# Fitting a nanobody to ClpS

We begin with a nanobody resting against the bacterial ATP-dependent Clp protease adapter protein ClpS, touching it with all three CDR loops and a face of its framework.

Target: MSGLKDSGVMETTREKQKQALKPPRKYKVILNNDDYTPMDFVIEVLMKFFNMDSERATDVMYRVHHEGRAVCGIYPADIAYTKVEQVNRFARDNEHPLLCSCEQE

Starting binder: QVQLVESGGGLVQAGGSLRLSCAASGSISGITSMGWYRQAPGKQRELVATIYSNGRILYADSVKGRFTISRDNAKNTVYLQMNSLKPEDTAVYYCRHTYGYWSDRVDYWGQGTQVTVSS

In silico complex, binder last:
């Protein structure tokens, strides 16, 4: 019953309590760099799908270029998956290899 | 192979207008987009406006409603009509064309034209 005596049980109980108290899971939506997608198209994606103004979109575009990837936003799972699908569809419809992905925060 | 020449820059009073032109050499095929970027001292080059081959147009938020991008395909020329100019529009303006897709993508930049807006 003490934390150490029942460390397996205490740890399990605290893990269940931590899960019950956690806010809903959030996902980072990420753009990944490639050598072929034009920078104006990346800026368009950031403005259209992530509600960025042009100055912020340009900054994030440069971060994608220089760091290989950048987080574009953090959303609940269903919104994150939808944005990934929409961005990748939009890129392929415009014949660009730009890859949007998501990962749990 | 492709050369871009900007013209139309200069000094103008706040509230005034300028029209930038960018002519491309020779016959142009395979254009994906044409556009304008600008760079103020100490800042990164930023998008101003882009027109895609399918007619989609993108504007920077800071210029929406004041600037209009257009093109004349017969003259291989892209234009930027700049109205209601503000001192914060002061920058070197660069024309850019993108040709091709994926591994065939090529970008060309003009040498830039200075726009100075006095208060």
């Amino acid at each position: 019953m003490s934390g150490l005596k029942d460390s397996g049980v205490m740890e399990t109980t605290r893990e269940k309590q931590k899960q019950a108290l956690k806010p809903p899971r959030k996902y980072k939506v990420i753009l990944n760099n490639d050598d072929y997608t034009p920078m104006d198209f990346v800026i368009e994606v950031l403005m259209k799908f992530f509600n960025m103004d042009s100055e912020r979109a340009t900054d994030v575009m440069y971060r994608v270029h220089h760091e290989g990837r950048a987080v574009c936003g953090i959303y609940p799972a269903d919104i994150a998956y939808t944005k990934v699908e929409q961005v990748n569809r939009f890129a392929r419809d415009n014949e660009h290899p730009l890859l949007c992905s998501c990962e749990q925060e | 192979q492709v050369q871009l020449v900007e013209s139309g820059g200069g000094l103008v009073q706040a509230g005034g207008s300028l029209r930038l032109s960018c002519a491309a050499s020779g016959s142009i095929s395979g254009i994906t987009s044409m556009g304008w970027y600008r760079q103020a001292p100490g800042k990164q080059r930023e998008l101003v406006a882009t027109i895609y081959s399918n007619g989609r147009i993108l504007y920077a938020d800071s210029v929406k409603g004041r600037f209009t991008i257009s093109r004349d395909n017969a003259k291989n020329t892209v234009y930027l009509q700049m109205n209601s100019l503000k001192p914060e529009d002061t920058a070197v303006y660069y024309c850019r064309h993108t040709y091709g897709y994926w591994s065939d993508r090529v970008d060309y930049w003009g040498q830039g034209t200075q726009v100075t807006v006095s208060s």

Every structure and outcome here is a computational estimate, and none has been measured. Numbering runs sequentially along each chain, not by an antibody scheme.

The target's Asp40 meets binder Ser33, Thr50, Tyr52 and Arg96, and its Glu44 pairs with binder Arg56. The framework covers target Met39 and Ile43, while CDR3 lies along the loop around target Tyr36. Each round alters the incumbent, our best design so far.

## Round 1: Thr50Ser and Asp104Arg

In the binder's CDR2, Thr50 rests against target Asp40; in CDR3, Asp104 has no lasting contact. The pair is expected to enhance affinity, and we keep both substitutions.

Ser50 stays against Asp40 and adds a hydrogen bond, while Arg104 forms a salt bridge with target Asp35. A better-placed hydroxyl and a positive charge beside an acidic loop could each contribute.

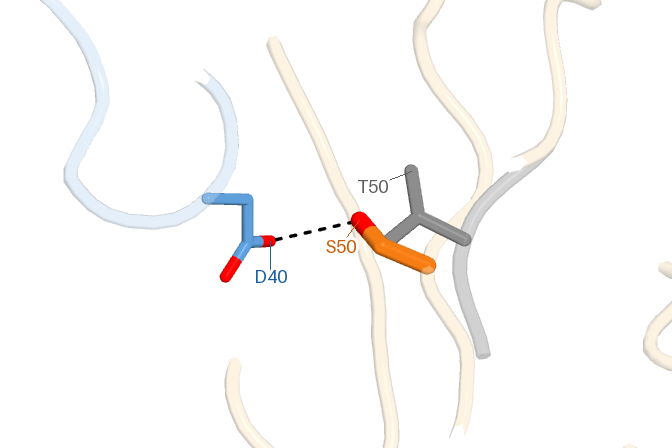
Thr50Ser beside target Asp40, with the old side chain gray, the new one orange and the target blue. Here and below, any dashes link polar atoms that lie close in one sampled model; some don't hold up in repeat predictions, and the text doesn't count them.

## Round 2: Thr98Asp and Tyr101Ser

Both positions belong to CDR3. Thr98 leans on target Pro38, and Tyr101 has no consistent partner in the incumbent. This variant is predicted to bind better and becomes the incumbent.

Asp98 keeps the Pro38 contact and hydrogen-bonds to the backbone of target Met39. Ser101 bonds, backbone to backbone, with target Tyr36. Perhaps the smaller residue lets the loops approach, though we cannot divide the credit.

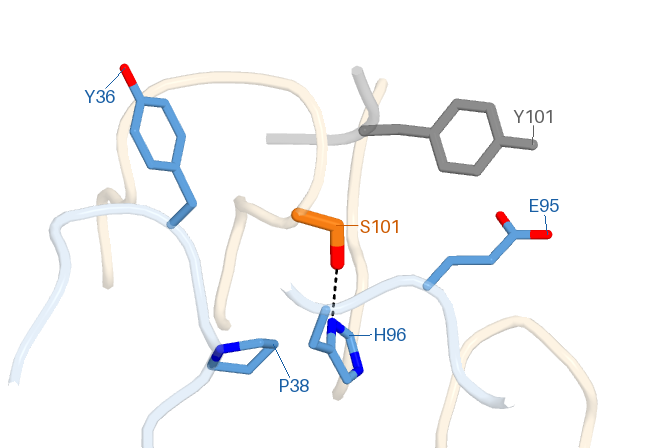
Tyr101Ser with target Tyr36, Pro38, Glu95 and His96, the old binder overlaid on the new pose.

## Round 3: Ser33Asp and Arg56Thr

CDR1's Ser33 hydrogen-bonds to target Asp40. CDR2's Arg56 makes a salt bridge with target Glu44 and a hydrogen bond with target Asn94. Replacing them is expected to hurt badly, so the incumbent stays.

No reliable pose emerges, leaving no new contacts to inspect. Adding negative charge and removing positive charge plausibly both work against this acidic patch.

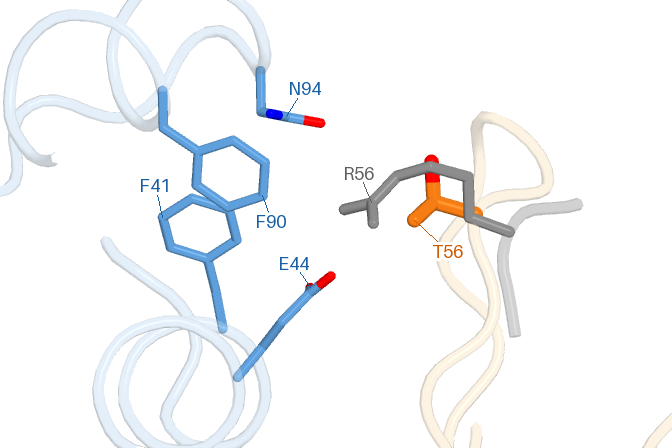
Arg56Thr with target Phe41, Glu44, Phe90 and Asn94.

## Round 4: Arg56Tyr and Gly100Leu

Here binder Arg56, the partner of target Glu44 and Asn94, changes alongside CDR3's Gly100, which grazes target Tyr36. Predicted binding is far worse, and we keep neither.

The binder's placement is uncertain. Tyrosine cannot supply a salt bridge, and leucine may restrict a loop that needs glycine's flexibility.

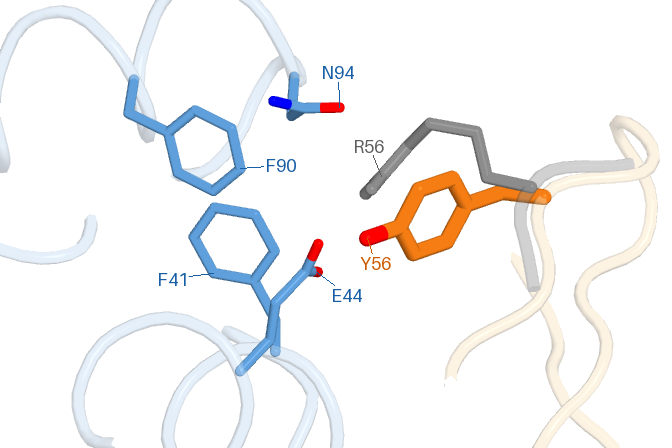
Arg56Tyr overlaid on the earlier pose, with target Phe41, Glu44, Phe90 and Asn94.

## Round 5: Ser33Tyr and Leu58Phe

Binder Ser33 bonds to target Asp40, while CDR2's Leu58 lies against target Glu44 and Met47. These aromatic replacements are expected to reduce affinity sharply, and both are dropped.

Without a dependable structure, we can only suspect that the rings fit poorly where serine and leucine sit.

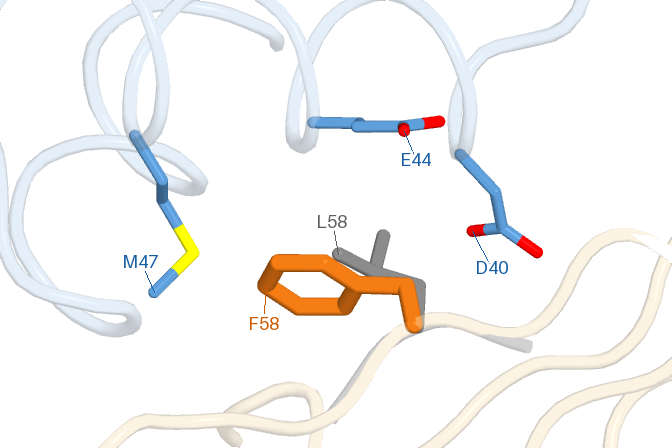
Leu58Phe with target Asp40, Glu44 and Met47.

## Round 6: Ser50Arg and Asp98Glu

Binder Ser50 hydrogen-bonds to target Asp40, and binder Asp98 touches target Pro38 and the Met39 backbone. The variant is predicted to bind much worse, leaving the incumbent in place.

Its pose is unresolved. Arginine complements aspartate in charge but may be too long for this spot, and glutamate may overshoot the backbone hydrogen bond.

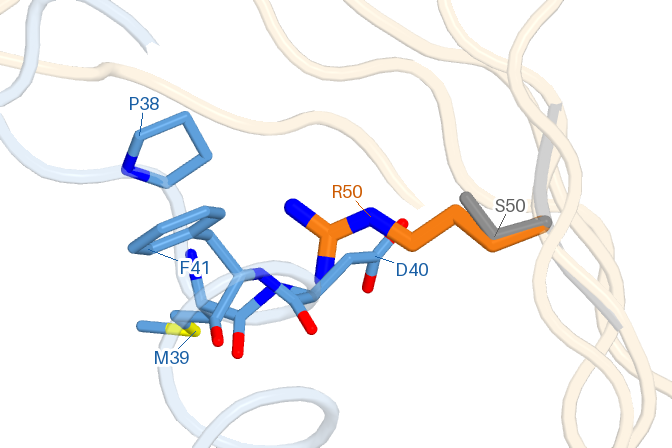
Ser50Arg on the earlier pose, with target Pro38, Met39, Asp40 and Phe41.

## Round 7: Leu58Asn and Arg105Gly

Binder Leu58 covers target Glu44 and Met47. CDR3's Arg105 hydrogen-bonds to target His65 and to the target backbone at Asp34, Asp35 and Thr37. A large loss of affinity is expected, so we discard the pair.

Asn58 still touches Glu44 but loses Met47, and Gly105 holds no persistent contact. Giving up both the hydrophobic contact and the hydrogen-bond network probably explains the decline.

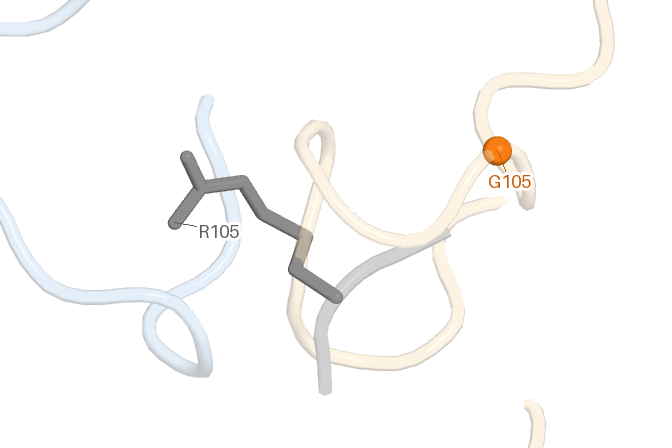
Arg105Gly, the old binder overlaid on the new pose, with no target residue near enough to draw.

## Round 8: Leu58Tyr and Asp98Ser

We again replace binder Leu58, beside target Glu44 and Met47, now with binder Asp98, beside target Pro38 and Met39. The combination is expected to hurt greatly and is set aside.

There is no trustworthy pose. Tyrosine may be the wrong shape for leucine's place, and serine may not reach the Met39 backbone.

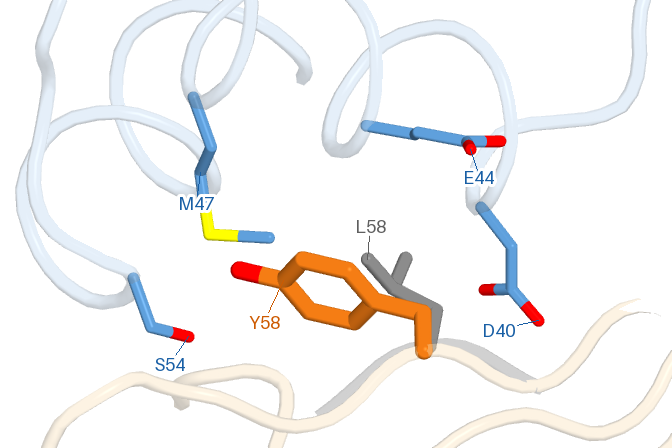
Leu58Tyr on the earlier pose, with target Asp40, Glu44, Met47 and Ser54.

## Round 9: Ser50His and Arg105Tyr

Rings now replace binder Ser50, at target Asp40, and binder Arg105, at the target's loop and His65. The prediction is much weaker binding, and the incumbent stands.

The new contacts cannot be assigned. Histidine might crowd Asp40, while tyrosine lacks arginine's spread of hydrogen-bond donors.

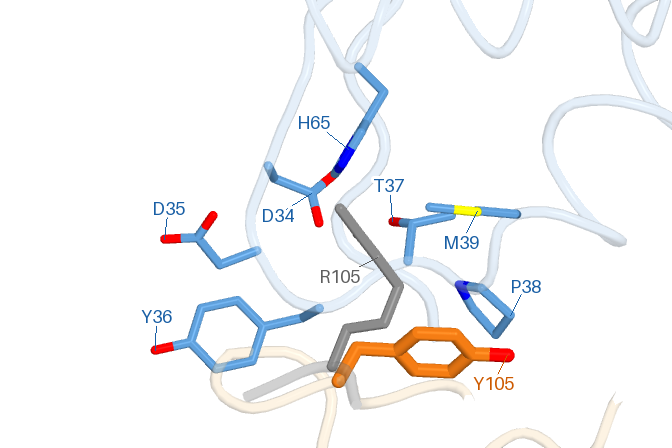
Arg105Tyr on the earlier pose, with target Asp34 through Met39 and His65.

## Round 10: Arg96Tyr and Ser103Tyr

In CDR3, Arg96 lies against target Met39 and forms a salt bridge with target Asp40; Ser103 only brushes target Asp35 and Tyr36. The tyrosines are expected to reduce affinity substantially, and neither stays.

With the pose in doubt, lost charge at 96 and added bulk at 103 remain equally plausible causes.

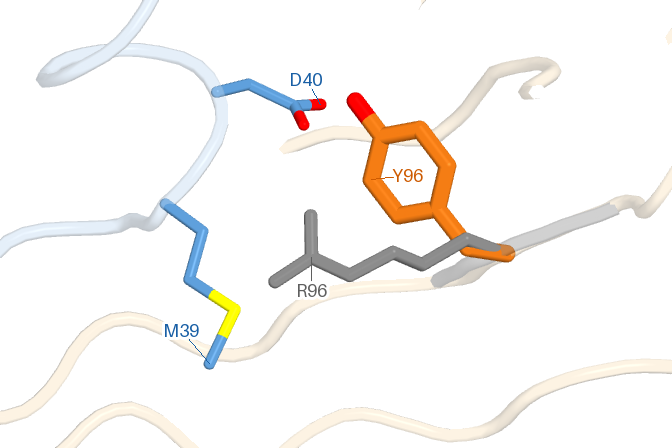
Arg96Tyr on the earlier pose, with target Met39 and Asp40.

## Round 11: Tyr52Val and Arg56Asp

CDR2's Tyr52 spans target Asp40, Phe41 and Glu44, hydrogen-bonding to Glu44 and the Asp40 backbone. Binder Arg56 engages target Glu44 and Asn94. This design is predicted to bind far worse, so we leave it behind.

It finds no convincing placement. Valine gives up the side-chain hydrogen bonds, and aspartate probably repels Glu44.

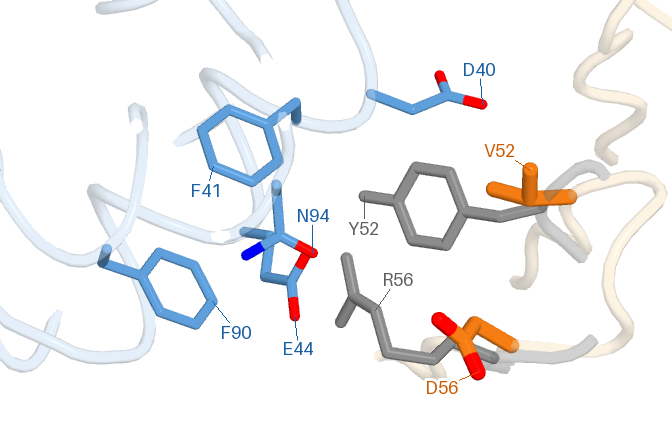
Tyr52Val and Arg56Asp on the earlier pose, with target Asp40, Phe41, Glu44, Phe90 and Asn94.

## Round 12: Ser50Lys and Arg56Pro

Within CDR2, Ser50 contacts target Asp40, and Arg56 contacts target Glu44 and Asn94. Expected affinity falls steeply, and the incumbent is unchanged.

The geometry is too uncertain to read. Lysine may lack room, while proline removes a charge and could distort the backbone.

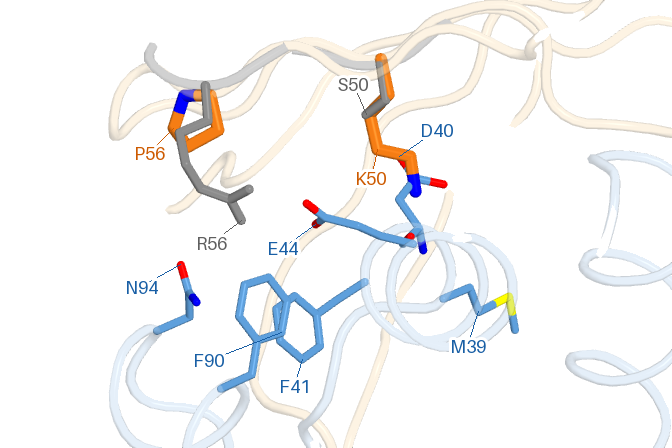
Arg56Pro and Ser50Lys on the earlier pose, with target residues including Asp40, Glu44 and Asn94.

## Round 13: Ser33Thr and Asp98Thr

Binder Ser33, bonded to target Asp40, gains a methyl group. Binder Asp98, at target Pro38 and Met39, returns to threonine. Together they are expected to hurt severely, and we keep neither.

No clear pose explains so large an effect. Since earlier designs accommodate Thr98, tight space at 33 is a reasonable suspicion, but losing Asp98's hydrogen bond may also matter.

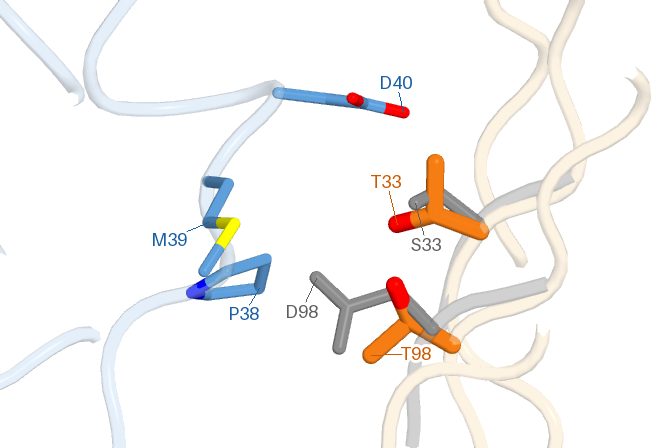
Asp98Thr and Ser33Thr on the earlier pose, with target Pro38, Met39 and Asp40.

## Round 14: Gly30Asn and Tyr52Lys

CDR1's Gly30 has no regular target contact, whereas binder Tyr52 lies across target Asp40, Phe41 and Glu44. These substitutions are expected to help, giving us a new incumbent.

Lys52 forms salt bridges with Asp40 and Glu44, and Asn30 remains unengaged. There are costs: binder Arg96 and Tyr37 lose their bonds to Asp40, and binder Asp98 now sits near that like charge. Lysine's charge pairing probably outweighs these, although Asn30 could contribute indirectly.

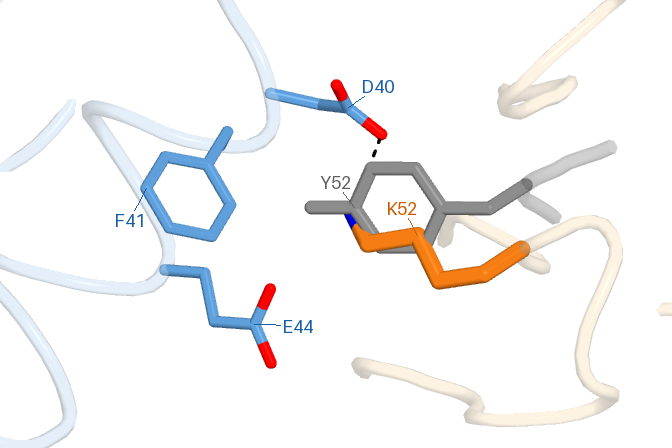
Tyr52Lys with target Asp40, Phe41 and Glu44.

## Round 15: Leu58Gly and Arg104Ala

Binder Leu58 still rests on target Glu44 and Met47, while binder Arg104 now only skims target Asp35 and Tyr36. The trimmed variant is predicted to bind much worse and is dropped.

Its pose is unreliable. Glycine presumably leaves Met47 uncovered, and alanine may forfeit a longer-range attraction to the acidic loop.

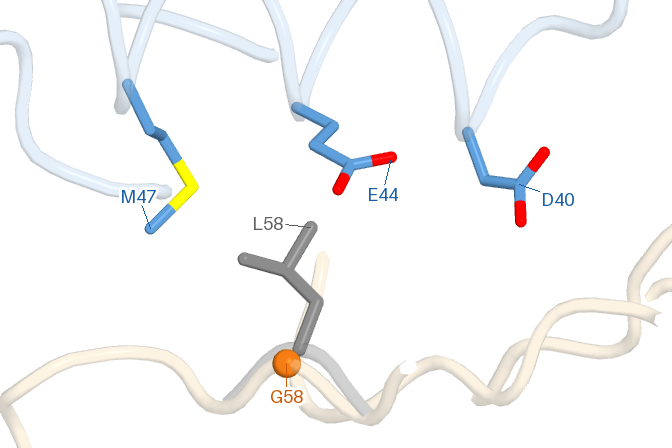
Leu58Gly on the earlier pose, with target Asp40, Glu44 and Met47.

## Round 16: Tyr59Pro and Arg105His

CDR2's Tyr59 makes glancing contact with target Met47. Binder Arg105 hydrogen-bonds to target Asn33, His65 and the backbone of Asp34, Asp35 and Thr37. The pair is expected to reduce affinity greatly, so the incumbent remains.

His105 keeps the Asp35 backbone bond, adds one to the backbone of target Tyr36 and lies along Tyr36 through Pro38, but loses arginine's other hydrogen bonds. Binder Arg104 regains its salt bridge with Asp35, while binder Lys52 loses its own with target Glu44. Histidine's shorter reach, or proline disturbing CDR2, could be responsible.

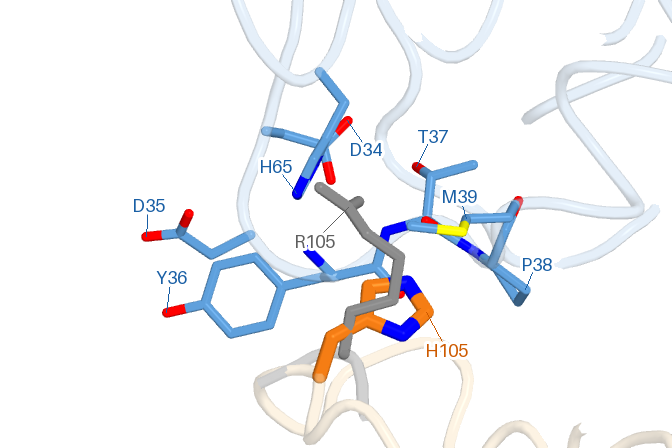
Arg105His with target Asp34 through Met39 and His65.

## The substitutions carried forward

The best design overall comes from round 14 and carries Gly30Asn, Thr50Ser, Tyr52Lys, Thr98Asp, Tyr101Ser and Asp104Arg. It is predicted to bind far better than the start, with moderate confidence in the modelled interface.

Final binder: QVQLVESGGGLVQAGGSLRLSCAASGSISNITSMGWYRQAPGKQRELVASIKSNGRILYADSVKGRFTISRDNAKNTVYLQMNSLKPEDTAVYYCRHDYGSWSRRVDYWGQGTQVTVSS

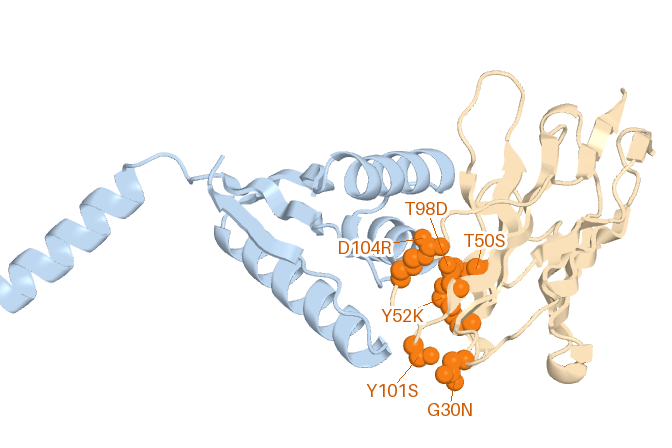
The whole final complex, with the target pale blue, the binder pale orange and side chains that differ from the start as orange spheres.

## What ClpS wants from a binder

Because the substitutions come in pairs, preferences at single positions are inferences. At the target's acidic Asp40 and Glu44, the predictions favor long, positive side chains at binder positions 52 and 56, with small serines at 33 and 50. They favor binder Leu58 against target Met47, beside the framework's Tyr37 and Leu47 on target Ile43.

Along the target's loop, they favor binder Arg105 for its far-reaching hydrogen bonds, accompanied in CDR3 by Arg96, Asp98, Ser101 and Arg104.

They argue against enlarging binder Ser33 or Ser50, replacing Leu58 with something aromatic, polar or tiny, and giving up Arg56 or Arg105. Positive charge appears to suit this surface where the side chain has room to deliver it.